The target is the ribosomal silencing factor RsfS from Calditrichota, a member of a family that binds the large ribosomal subunit and keeps it from joining the small one. The site was a largely hydrophobic face of its beta sheet, bordered by loops and short helices, and the binder was a nanobody.

Target sequence: MSSEELARHIIEYAQEKKGHQIVLMNISKLTTIADYFVIVTGDSPTQVKAISDHIDDELRDLGVRSRHKEGYQFLNWVLLDYVDVIVHVLQPHTREFYAIERLWADAEMEYITEEVA

Starting nanobody, the first template: QVQLQESGGGLVEAGGSLRLSCLGSGLTSSLLIMGWFRQAPGKEREFVASILWETGSTNYADSVKGRFTISRDNAKNTVYLQMSSLKPEDTAVYYCAGLFIRLQLVWGQGTQVTVSS

This is the structural model for those sequences.
Amino acid sequence: MSSEELARHIIEYAQEKKGHQIVLMNISKLTTIADYFVIVTGDSPTQVKAISDHIDDELRDLGVRSRHKEGYQFLNWVLLDYVDVIVHVLQPHTREFYAIERLWADAEMEYITEEVA
Amino acid sequence: QVQLQESGGGLVEAGGSLRLSCLGSGLTSSLLIMGWFRQAPGKEREFVASILWETGSTNYADSVKGRFTISRDNAKNTVYLQMSSLKPEDTAVYYCAGLFIRLQLVWGQGTQVTVSS
Repeated sequence: MSSEELARHIIEYAQEKKGHQIVLMNISKLTTIADYFVIVTGDSPTQVKAISDHIDDELRDLGVRSRHKEGYQFLNWVLLDYVDVIVHVLQPHTREFYAIERLWADAEMEYITEEVA
Repeated sequence: QVQLQESGGGLVEAGGSLRLSCLGSGLTSSLLIMGWFRQAPGKEREFVASILWETGSTNYADSVKGRFTISRDNAKNTVYLQMSSLKPEDTAVYYCAGLFIRLQLVWGQGTQVTVSS
């Protein structure tokens, strides 16, 4: 499974648990650390956990396991490390740091359209 | 704990040059980007330059292209901003920033640059 295919699966799983303001960042031309960041917003610690768990469970069923997971203690910002794809699931107040976008000026960013409820 | 310490600010005449330094301590292997921002009185903090830690690839704000050069020394955990052809509008507090894989943005305390006409 390519890193782009993996990122697209993660986006789909995040949307199934009502994750929103989803951004796919292609960083493969900018660093060797990973190919993509997938950034997902959840509105509460409960929703952050639900999104993170769903992503992890669905990928495990496909035989894909995270290398590292962080943030489950407080659920303000969960990181799931799938090597070539790094997933960030966070609450809105921590996502308001727009300087990150300015620092990544050359990154290709795709803003995922939310489905109409 | 990651800390960034700027130095090299001061008063300089228009057309002059100045070199800023930013020393990082407590840095981890998860560092992605180092960069410079500046904030003039009564204005919002604005992006100046960035450098990808791994590759050395650089990016500049349009207002400083051709006049400023960012560089880094990975062995010394230090980032430099060489400023030349300085203008009074470059007067600002200059802040060093580091972006890590967790999308955590760390700021230095700032160093004053004043360009007299």

Numbering is sequential along each chain, with no antibody scheme. All structures and binding effects here were predicted by computation, not measured. Each mutant was built on the best design so far, the template, and compared with it. Substitutions were always in the nanobody.

The first mutant had leucine in place of Thr55 and alanine in place of Asn59, both in CDR2. Thr55 had no lasting target contact, and Asn59 only grazed the target's Ala105 and Asp106. It ranked worse and could not be placed reliably, a result those sparse contacts did not explain.

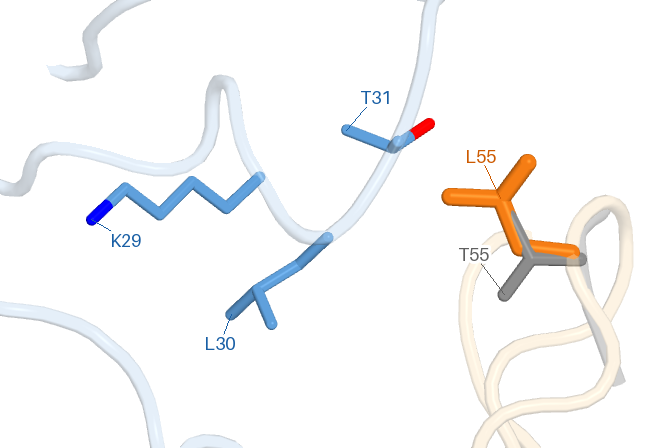
Leucine in place of Thr55, overlaid on the template's pose near target Lys29, Leu30 and Thr31, with the old side chain gray, the new one orange and the target blue. Throughout, dashed lines are the polar contacts of just the one model drawn; the description keeps to bonds found in a majority of the models.

Next came aspartate in place of Asn59 and isoleucine in place of Leu105, a CDR3 residue that brushed the target's Ala99 and Leu103. The result was a predicted loss, with an uncertain pose. A negative charge near the target's Asp106 may have been unwelcome.

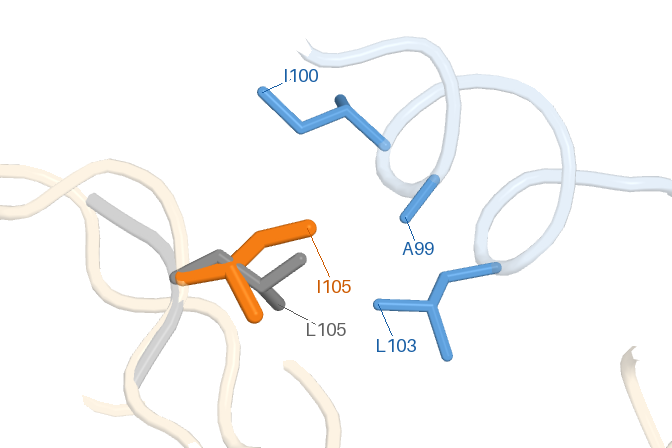
Isoleucine in place of Leu105, overlaid on the template's pose near target Ala99, Ile100 and Leu103.

Another mutant combined tryptophan in place of Leu52, alanine in place of Thr55 and leucine in place of Gln104. Leu52 (CDR2) rested on the target's Leu30, Thr55 was free, and Gln104 (CDR3) skimmed the target's Trp77. The modelled interface improved, and this became the template. In a shifted pose, Trp52 covered the target's Ile27 and Leu30, Ala55 also met Leu30, and Leu104 lay against the target's Glu70, Trp77 and Leu79. Extra nonpolar burial by both loops probably helped, though no substitution could be credited alone.

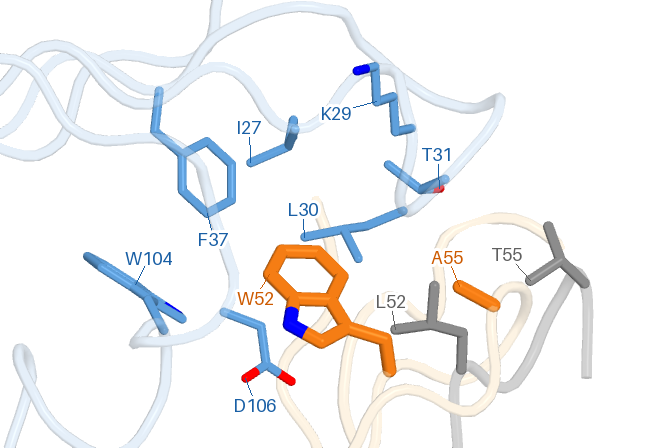
Tryptophan in place of Leu52 and alanine in place of Thr55, with target Ile27, Leu30, Thr31 and Trp104.

Aspartate in place of Leu32 was then paired with isoleucine in place of Leu99. Leu32 (CDR1) sat against the target's Thr31, Ile33 and Phe37, and Leu99 (CDR3) against its Phe37, Trp77 and Trp104. The predicted loss was large, and no dependable pose emerged. Burying a carboxylate among hydrophobic residues was a likely cause, although isoleucine's branching may also have fitted poorly.

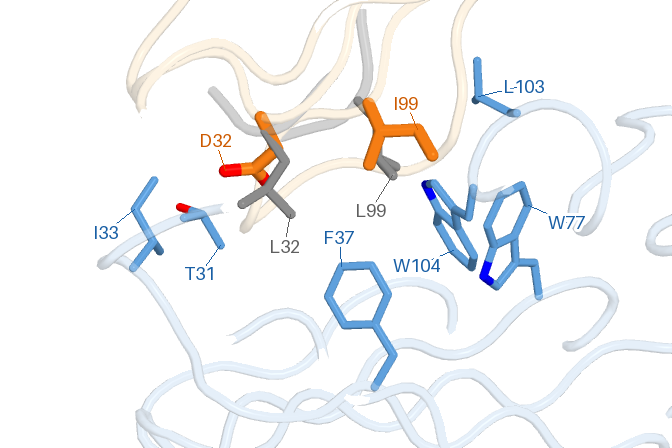
Isoleucine in place of Leu99 and aspartate in place of Leu32, with target Ile33, Phe37, Trp77 and Trp104.

The same Leu32 was changed again, with tyrosine in place of it, alongside serine in place of Phe100, a CDR3 residue at the fringe of the target's Leu79. This mutant ranked better and took over as the template. Tyr32 stayed against the target's Ile33 and Phe37 and hydrogen-bonded to its Trp104, while Ser100 had no regular partner. A ring with a polar tip plausibly suited this spot, but removing the phenylalanine could have contributed.

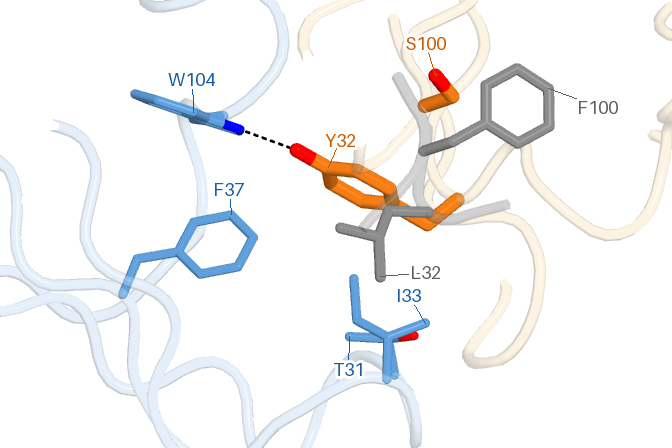
Tyrosine in place of Leu32 and serine in place of Phe100, with target Thr31, Ile33, Phe37 and Trp104.

In CDR2, phenylalanine in place of Ser50 came with leucine in place of Glu54. Ser50 touched the target's Leu103, and Glu54 hydrogen-bonded to its Thr31 and Thr32, including the backbone of Thr32. The modelled interface deteriorated sharply, leaving the placement uncertain. A leucine side chain cannot make those bonds, and phenylalanine may have crowded a space that fitted serine.

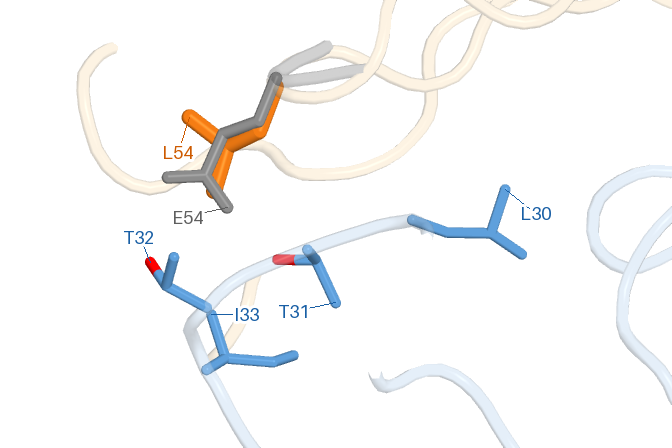
Leucine in place of Glu54, overlaid on the template's pose near target Thr31 and Thr32.

The next mutant carried asparagine in place of Trp52, tyrosine in place of Arg102 and tyrosine in place of Leu103. Trp52 by now spanned the target's Ile27, Leu30, Thr31 and Trp104 and hydrogen-bonded to its Asp106. In CDR3, Arg102 hydrogen-bonded to the target's His68 and formed a salt bridge with its Glu70, while Leu103 leaned on the target's Trp77. It ranked far worse, without a credible pose. Losing either the broad indole surface or the charge pair could have been responsible.

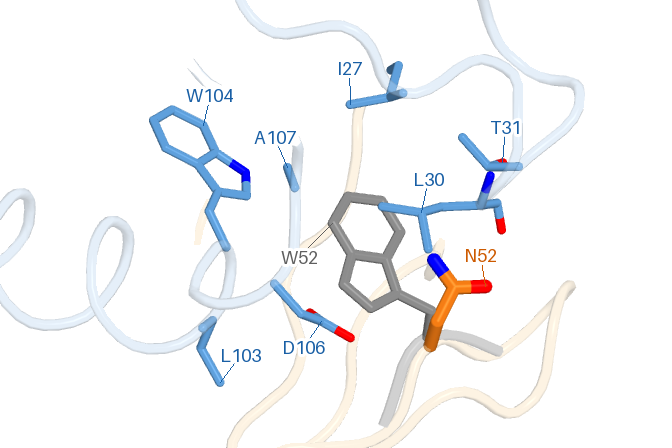
Asparagine in place of Trp52, overlaid on the template's pose near target Ile27, Leu30, Trp104 and Asp106.

Phenylalanine in place of Ile33 was tried with methionine in place of Leu105. The nanobody's Ile33 (CDR1) contacted the target's Leu103 and Trp104, while Leu105 lightly touched its Glu96, Ala99, Ile100 and Leu103. A predicted loss followed. Phe33 kept the same partners and Met105 reached the target's Trp77 and Tyr98, but the nanobody's Glu54 lost its hydrogen bond to target Thr31. The larger ring may have nudged its neighbours out of position.

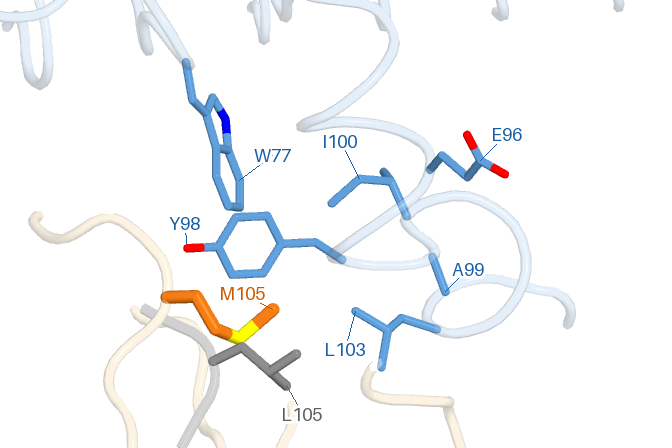
Methionine in place of Leu105, with target Trp77, Tyr98, Ala99 and Leu103.

Then came tryptophan in place of Ser50, next to the target's Leu103, and isoleucine in place of Trp52, which bridged the target's Leu30 loop and Trp104. This ranked much worse and gave no trustworthy pose. Position 50 may again have lacked room for a ring, and isoleucine probably could not span the same surface as tryptophan.

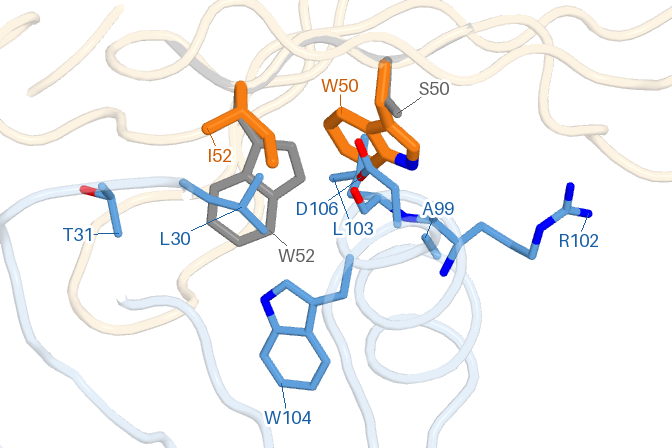
Isoleucine in place of Trp52 and tryptophan in place of Ser50, overlaid on the template's pose near target Leu30, Leu103 and Trp104.

A further mutant had leucine in place of Tyr32, arginine in place of Met34 and asparagine in place of Trp52. Both aromatics contacted the target's Trp104 and residues around it, whereas Met34 (CDR1) hardly met the target's Leu103. The modelled interface deteriorated badly, and the pose was unresolved. Since Leu32 had served in earlier templates, Asn52 or Arg34 seemed more suspect.

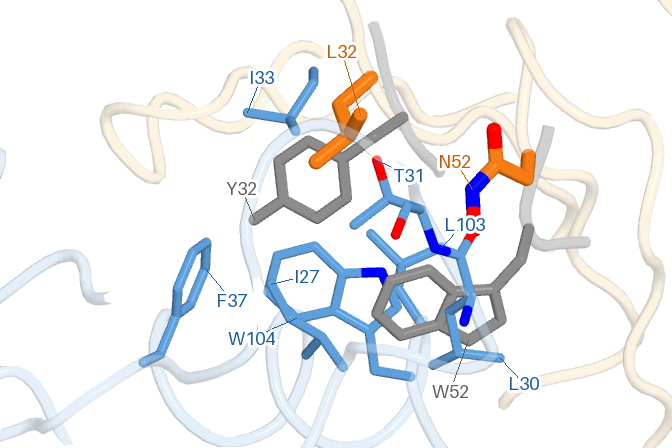
Asparagine in place of Trp52 and leucine in place of Tyr32, with target Leu30, Ile33, Phe37 and Trp104.

In CDR3, tyrosine in place of Leu103 was combined with valine in place of Leu105. The former leucine lay on the target's Trp77, and the latter loosely bordered the target's Ala99 and its neighbours. This brought a predicted gain and a new template. Tyr103 only grazed the target's Glu70, but Val105 nestled against its Trp77 and Tyr98, and the nanobody's Tyr32 now packed against target Trp104. Methionine at 105 had reached the same pair in a mutant that ranked worse, so those contacts alone were no explanation, though compact valine may have fitted more neatly.

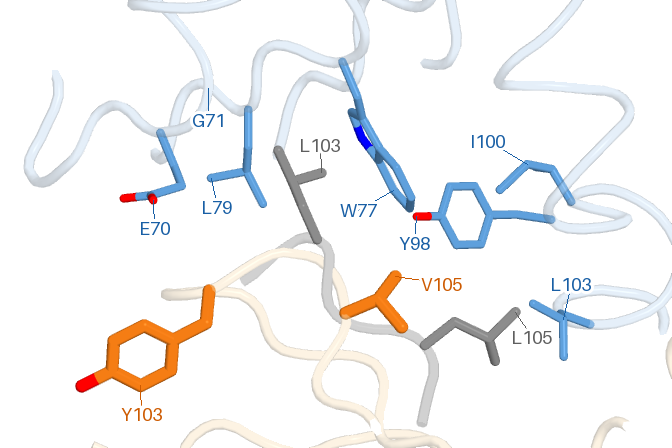
Valine in place of Leu105 and tyrosine in place of Leu103, with target Glu70, Trp77 and Tyr98.

Aspartate in place of Ser30, proline in place of Ile101 and leucine in place of Tyr103 followed. Ser30 (CDR1) had no consistent contact, Ile101 (CDR3) touched the target's Ile33, and Tyr103 skimmed its Glu70. The mutant ranked worse. Each new residue kept its predecessor's contacts or lack of them, leaving the cause unclear.

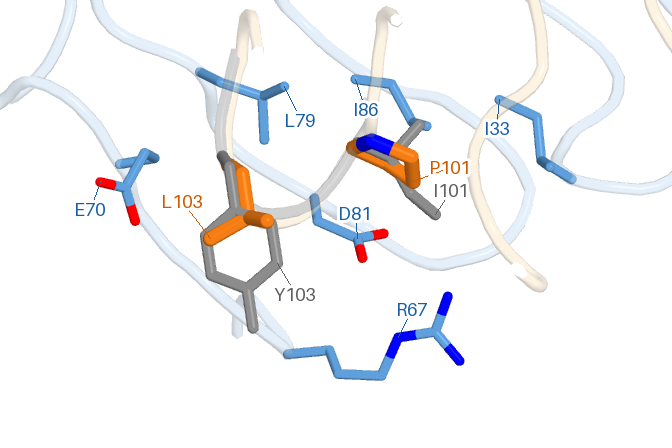
Proline in place of Ile101 and leucine in place of Tyr103, with target Ile33, Glu70 and Ile86.

Proline in place of Ile101 and leucine in place of Tyr103 were repeated, this time with arginine in place of Met34, which now had no stable target contact. The ranking was essentially unchanged, and the template stayed. Pro101 met the target's Ile33 and Ile86, Arg34 found no partner, and the nanobody's Asp62 gained a salt bridge to target Arg102. The comparison suggested that Asp30 had caused the previous loss, unless Arg34 compensated here, and that Tyr103 was dispensable.

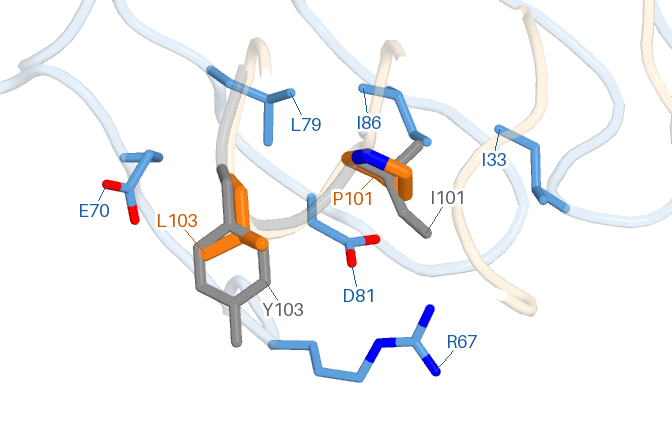
Proline in place of Ile101 and leucine in place of Tyr103, with target Ile33, Glu70, Leu79 and Ile86.

Another mutant brought tyrosine in place of Ser29, aspartate in place of Leu99 and threonine in place of Arg102. Ser29 (CDR1) brushed the target's Ile33, Leu99 sat on its Leu103 and Trp104, and Arg102 lay against its His68, with a backbone hydrogen bond. The predicted loss was severe, with no convincing pose. A charge in the hydrophobic centre was the most obvious liability, though it was not isolated.

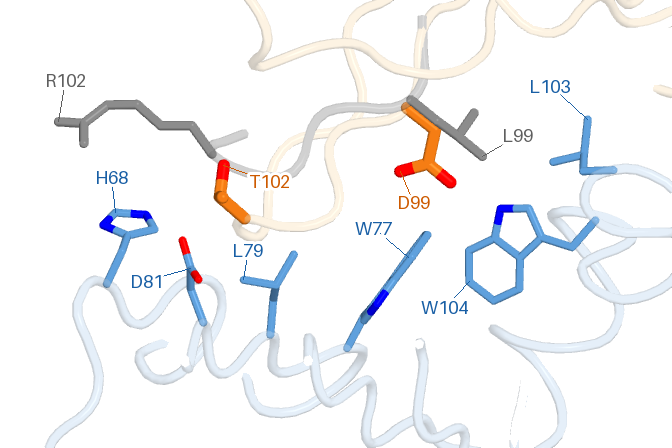
Aspartate in place of Leu99 and threonine in place of Arg102, overlaid on the template's pose near target His68, Leu103 and Trp104.

Leucine in place of Tyr32 and asparagine in place of Trp52 were then tested as a pair. Tyr32 covered the target's Ile33, Phe37 and Trp104, and Trp52 its Ile27, Leu30, Thr31, Trp104 and Asp106. The mutant ranked far worse and could not be placed with confidence. Arg34 was therefore not needed for such a loss, which probably reflected reduced cover around the target's Trp104.

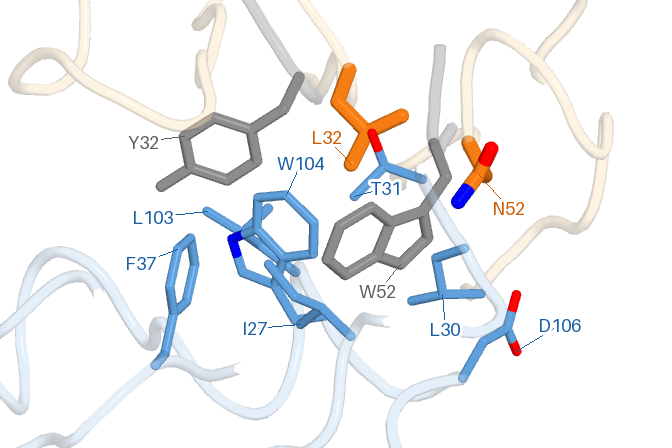
Leucine in place of Tyr32 and asparagine in place of Trp52, with target Leu30, Phe37 and Trp104.

At those same positions flanking the target's Trp104, leucine in place of Tyr32 was joined by phenylalanine in place of Trp52. The modelled interface deteriorated greatly, and the pose remained doubtful. Alongside Leu32, a smaller ring lacking the indole NH was apparently not enough.

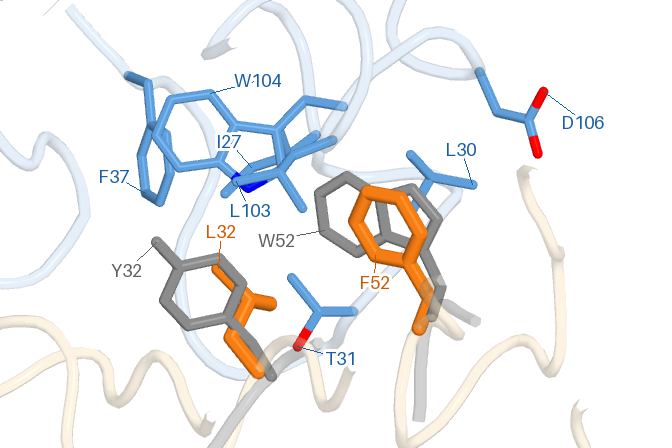
Phenylalanine in place of Trp52 and leucine in place of Tyr32, with target Ile27, Leu30, Phe37 and Trp104.

Arginine in place of Trp52 came with lysine in place of Tyr103, residues that had lain near the target's Asp106 and Glu70, respectively. The outcome was a large predicted loss. Arg52 formed a salt bridge with target Asp106 and kept Leu30, but gave up Ile27, Thr31 and Trp104. Lys103 touched target Glu70, and the nanobody's Glu54 lost its bond to target Thr31. An exposed charge pair seemed a poor trade for broad packing.

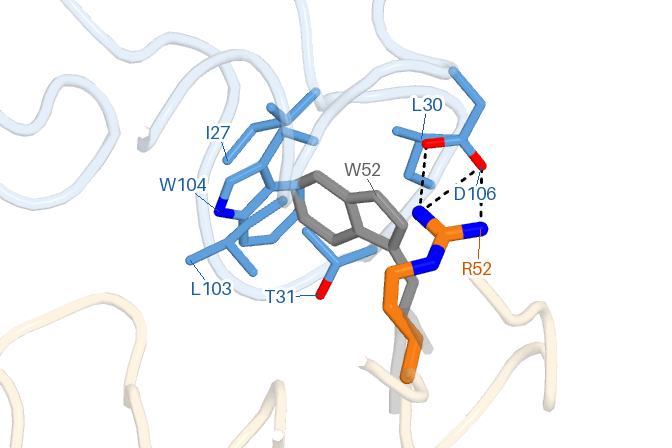
Arginine in place of Trp52, with target Ile27, Leu30, Trp104 and Asp106.

Isoleucine in place of Tyr32 was paired with phenylalanine in place of Trp52, again changing the rings that lay over the target's Leu30 loop, Phe37 and Trp104. This ranked much worse. Ile32 reached only the target's Thr31 and Phe37, Phe52 only its Leu30 and Trp104, and the nanobody's Asn59 lost a hydrogen bond to target Asp106. The smaller side chains probably left the patch underfilled.

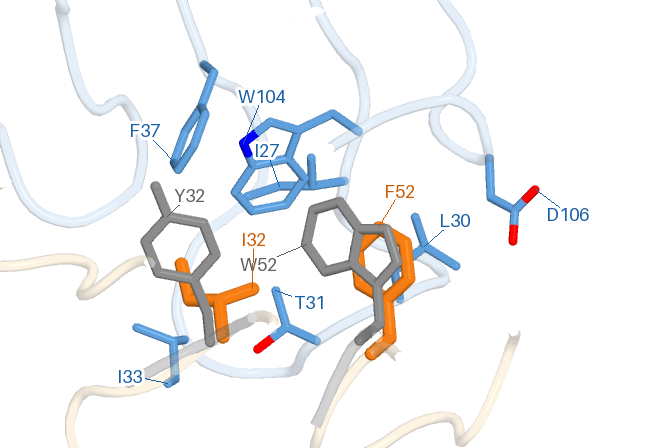
Phenylalanine in place of Trp52 and isoleucine in place of Tyr32, with target Leu30, Thr31, Phe37 and Trp104.

Alanine in place of Tyr32 was tried with serine in place of Ala55. Tyr32 lay on the target's Ile33, Phe37 and Trp104, while Ala55 touched its Leu30 and shared a backbone hydrogen bond with it. The predicted loss was large. Ala32 scarcely reached target Ile33, Ser55 kept the packing without the backbone bond, and Asn59 again lost its bond to target Asp106. With Trp52 intact, the missing tyrosine ring was the likeliest cause, although serine may have added to it.

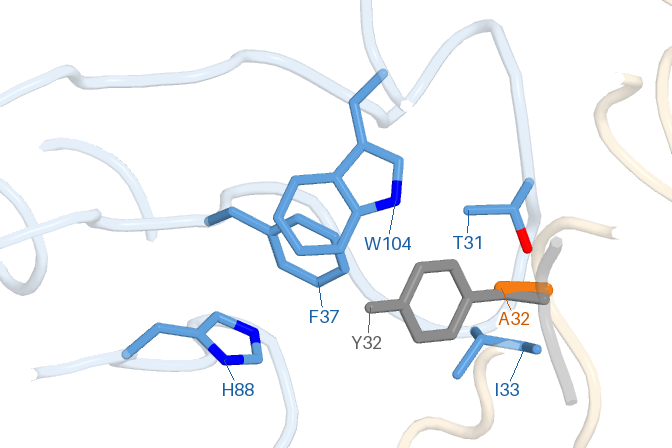
Alanine in place of Tyr32, with target Ile33, Phe37 and Trp104.

The best design overall was the template that introduced Val105, which carried Tyr32, Trp52, Ala55, Ser100, Tyr103, Leu104 and Val105. It ranked far better than the starting nanobody, and its interface was predicted with confidence.

Final sequence: QVQLQESGGGLVEAGGSLRLSCLGSGLTSSLYIMGWFRQAPGKEREFVASIWWEAGSTNYADSVKGRFTISRDNAKNTVYLQMSSLKPEDTAVYYCAGLSIRYLVVWGQGTQVTVSS

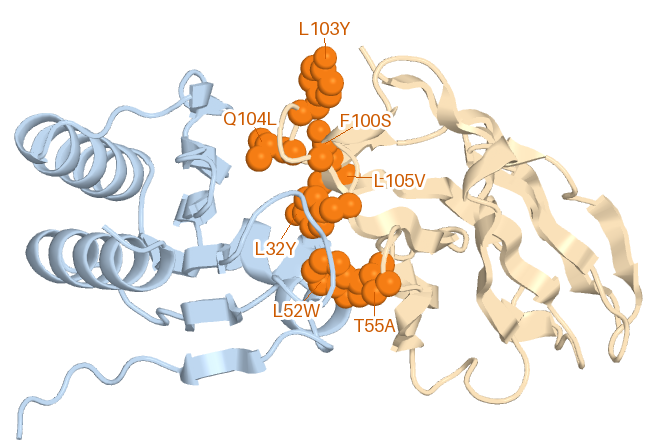
The final complex, with the target pale blue, the nanobody pale orange and the side chains that differ from the start as orange spheres.

For this target, the predictions favored large aromatics around its Trp104: nanobody Tyr32 toward target Ile33 and Phe37, and Trp52 toward target Ile27 and Leu30. They favored aliphatic side chains at nanobody positions 33 and 99 over target Leu103, and Leu104 and Val105 around target Trp77. Framework Phe37 and Phe47 added packing on target Leu103. At the rim, the preferred designs kept nanobody Glu54 bonded to target Thr31 and Thr32, Asn59 near target Asp106, Arg102 by target His68 and a small Ala55 against target Leu30. Nanobody positions 34, 101 and 103 appeared more forgiving. The predictions argued against aspartate at nanobody positions 32 or 99, bulky rings at 50, and smaller or charged replacements for Tyr32 and Trp52, although every mutant changed several residues at once, so each preference remained an inference.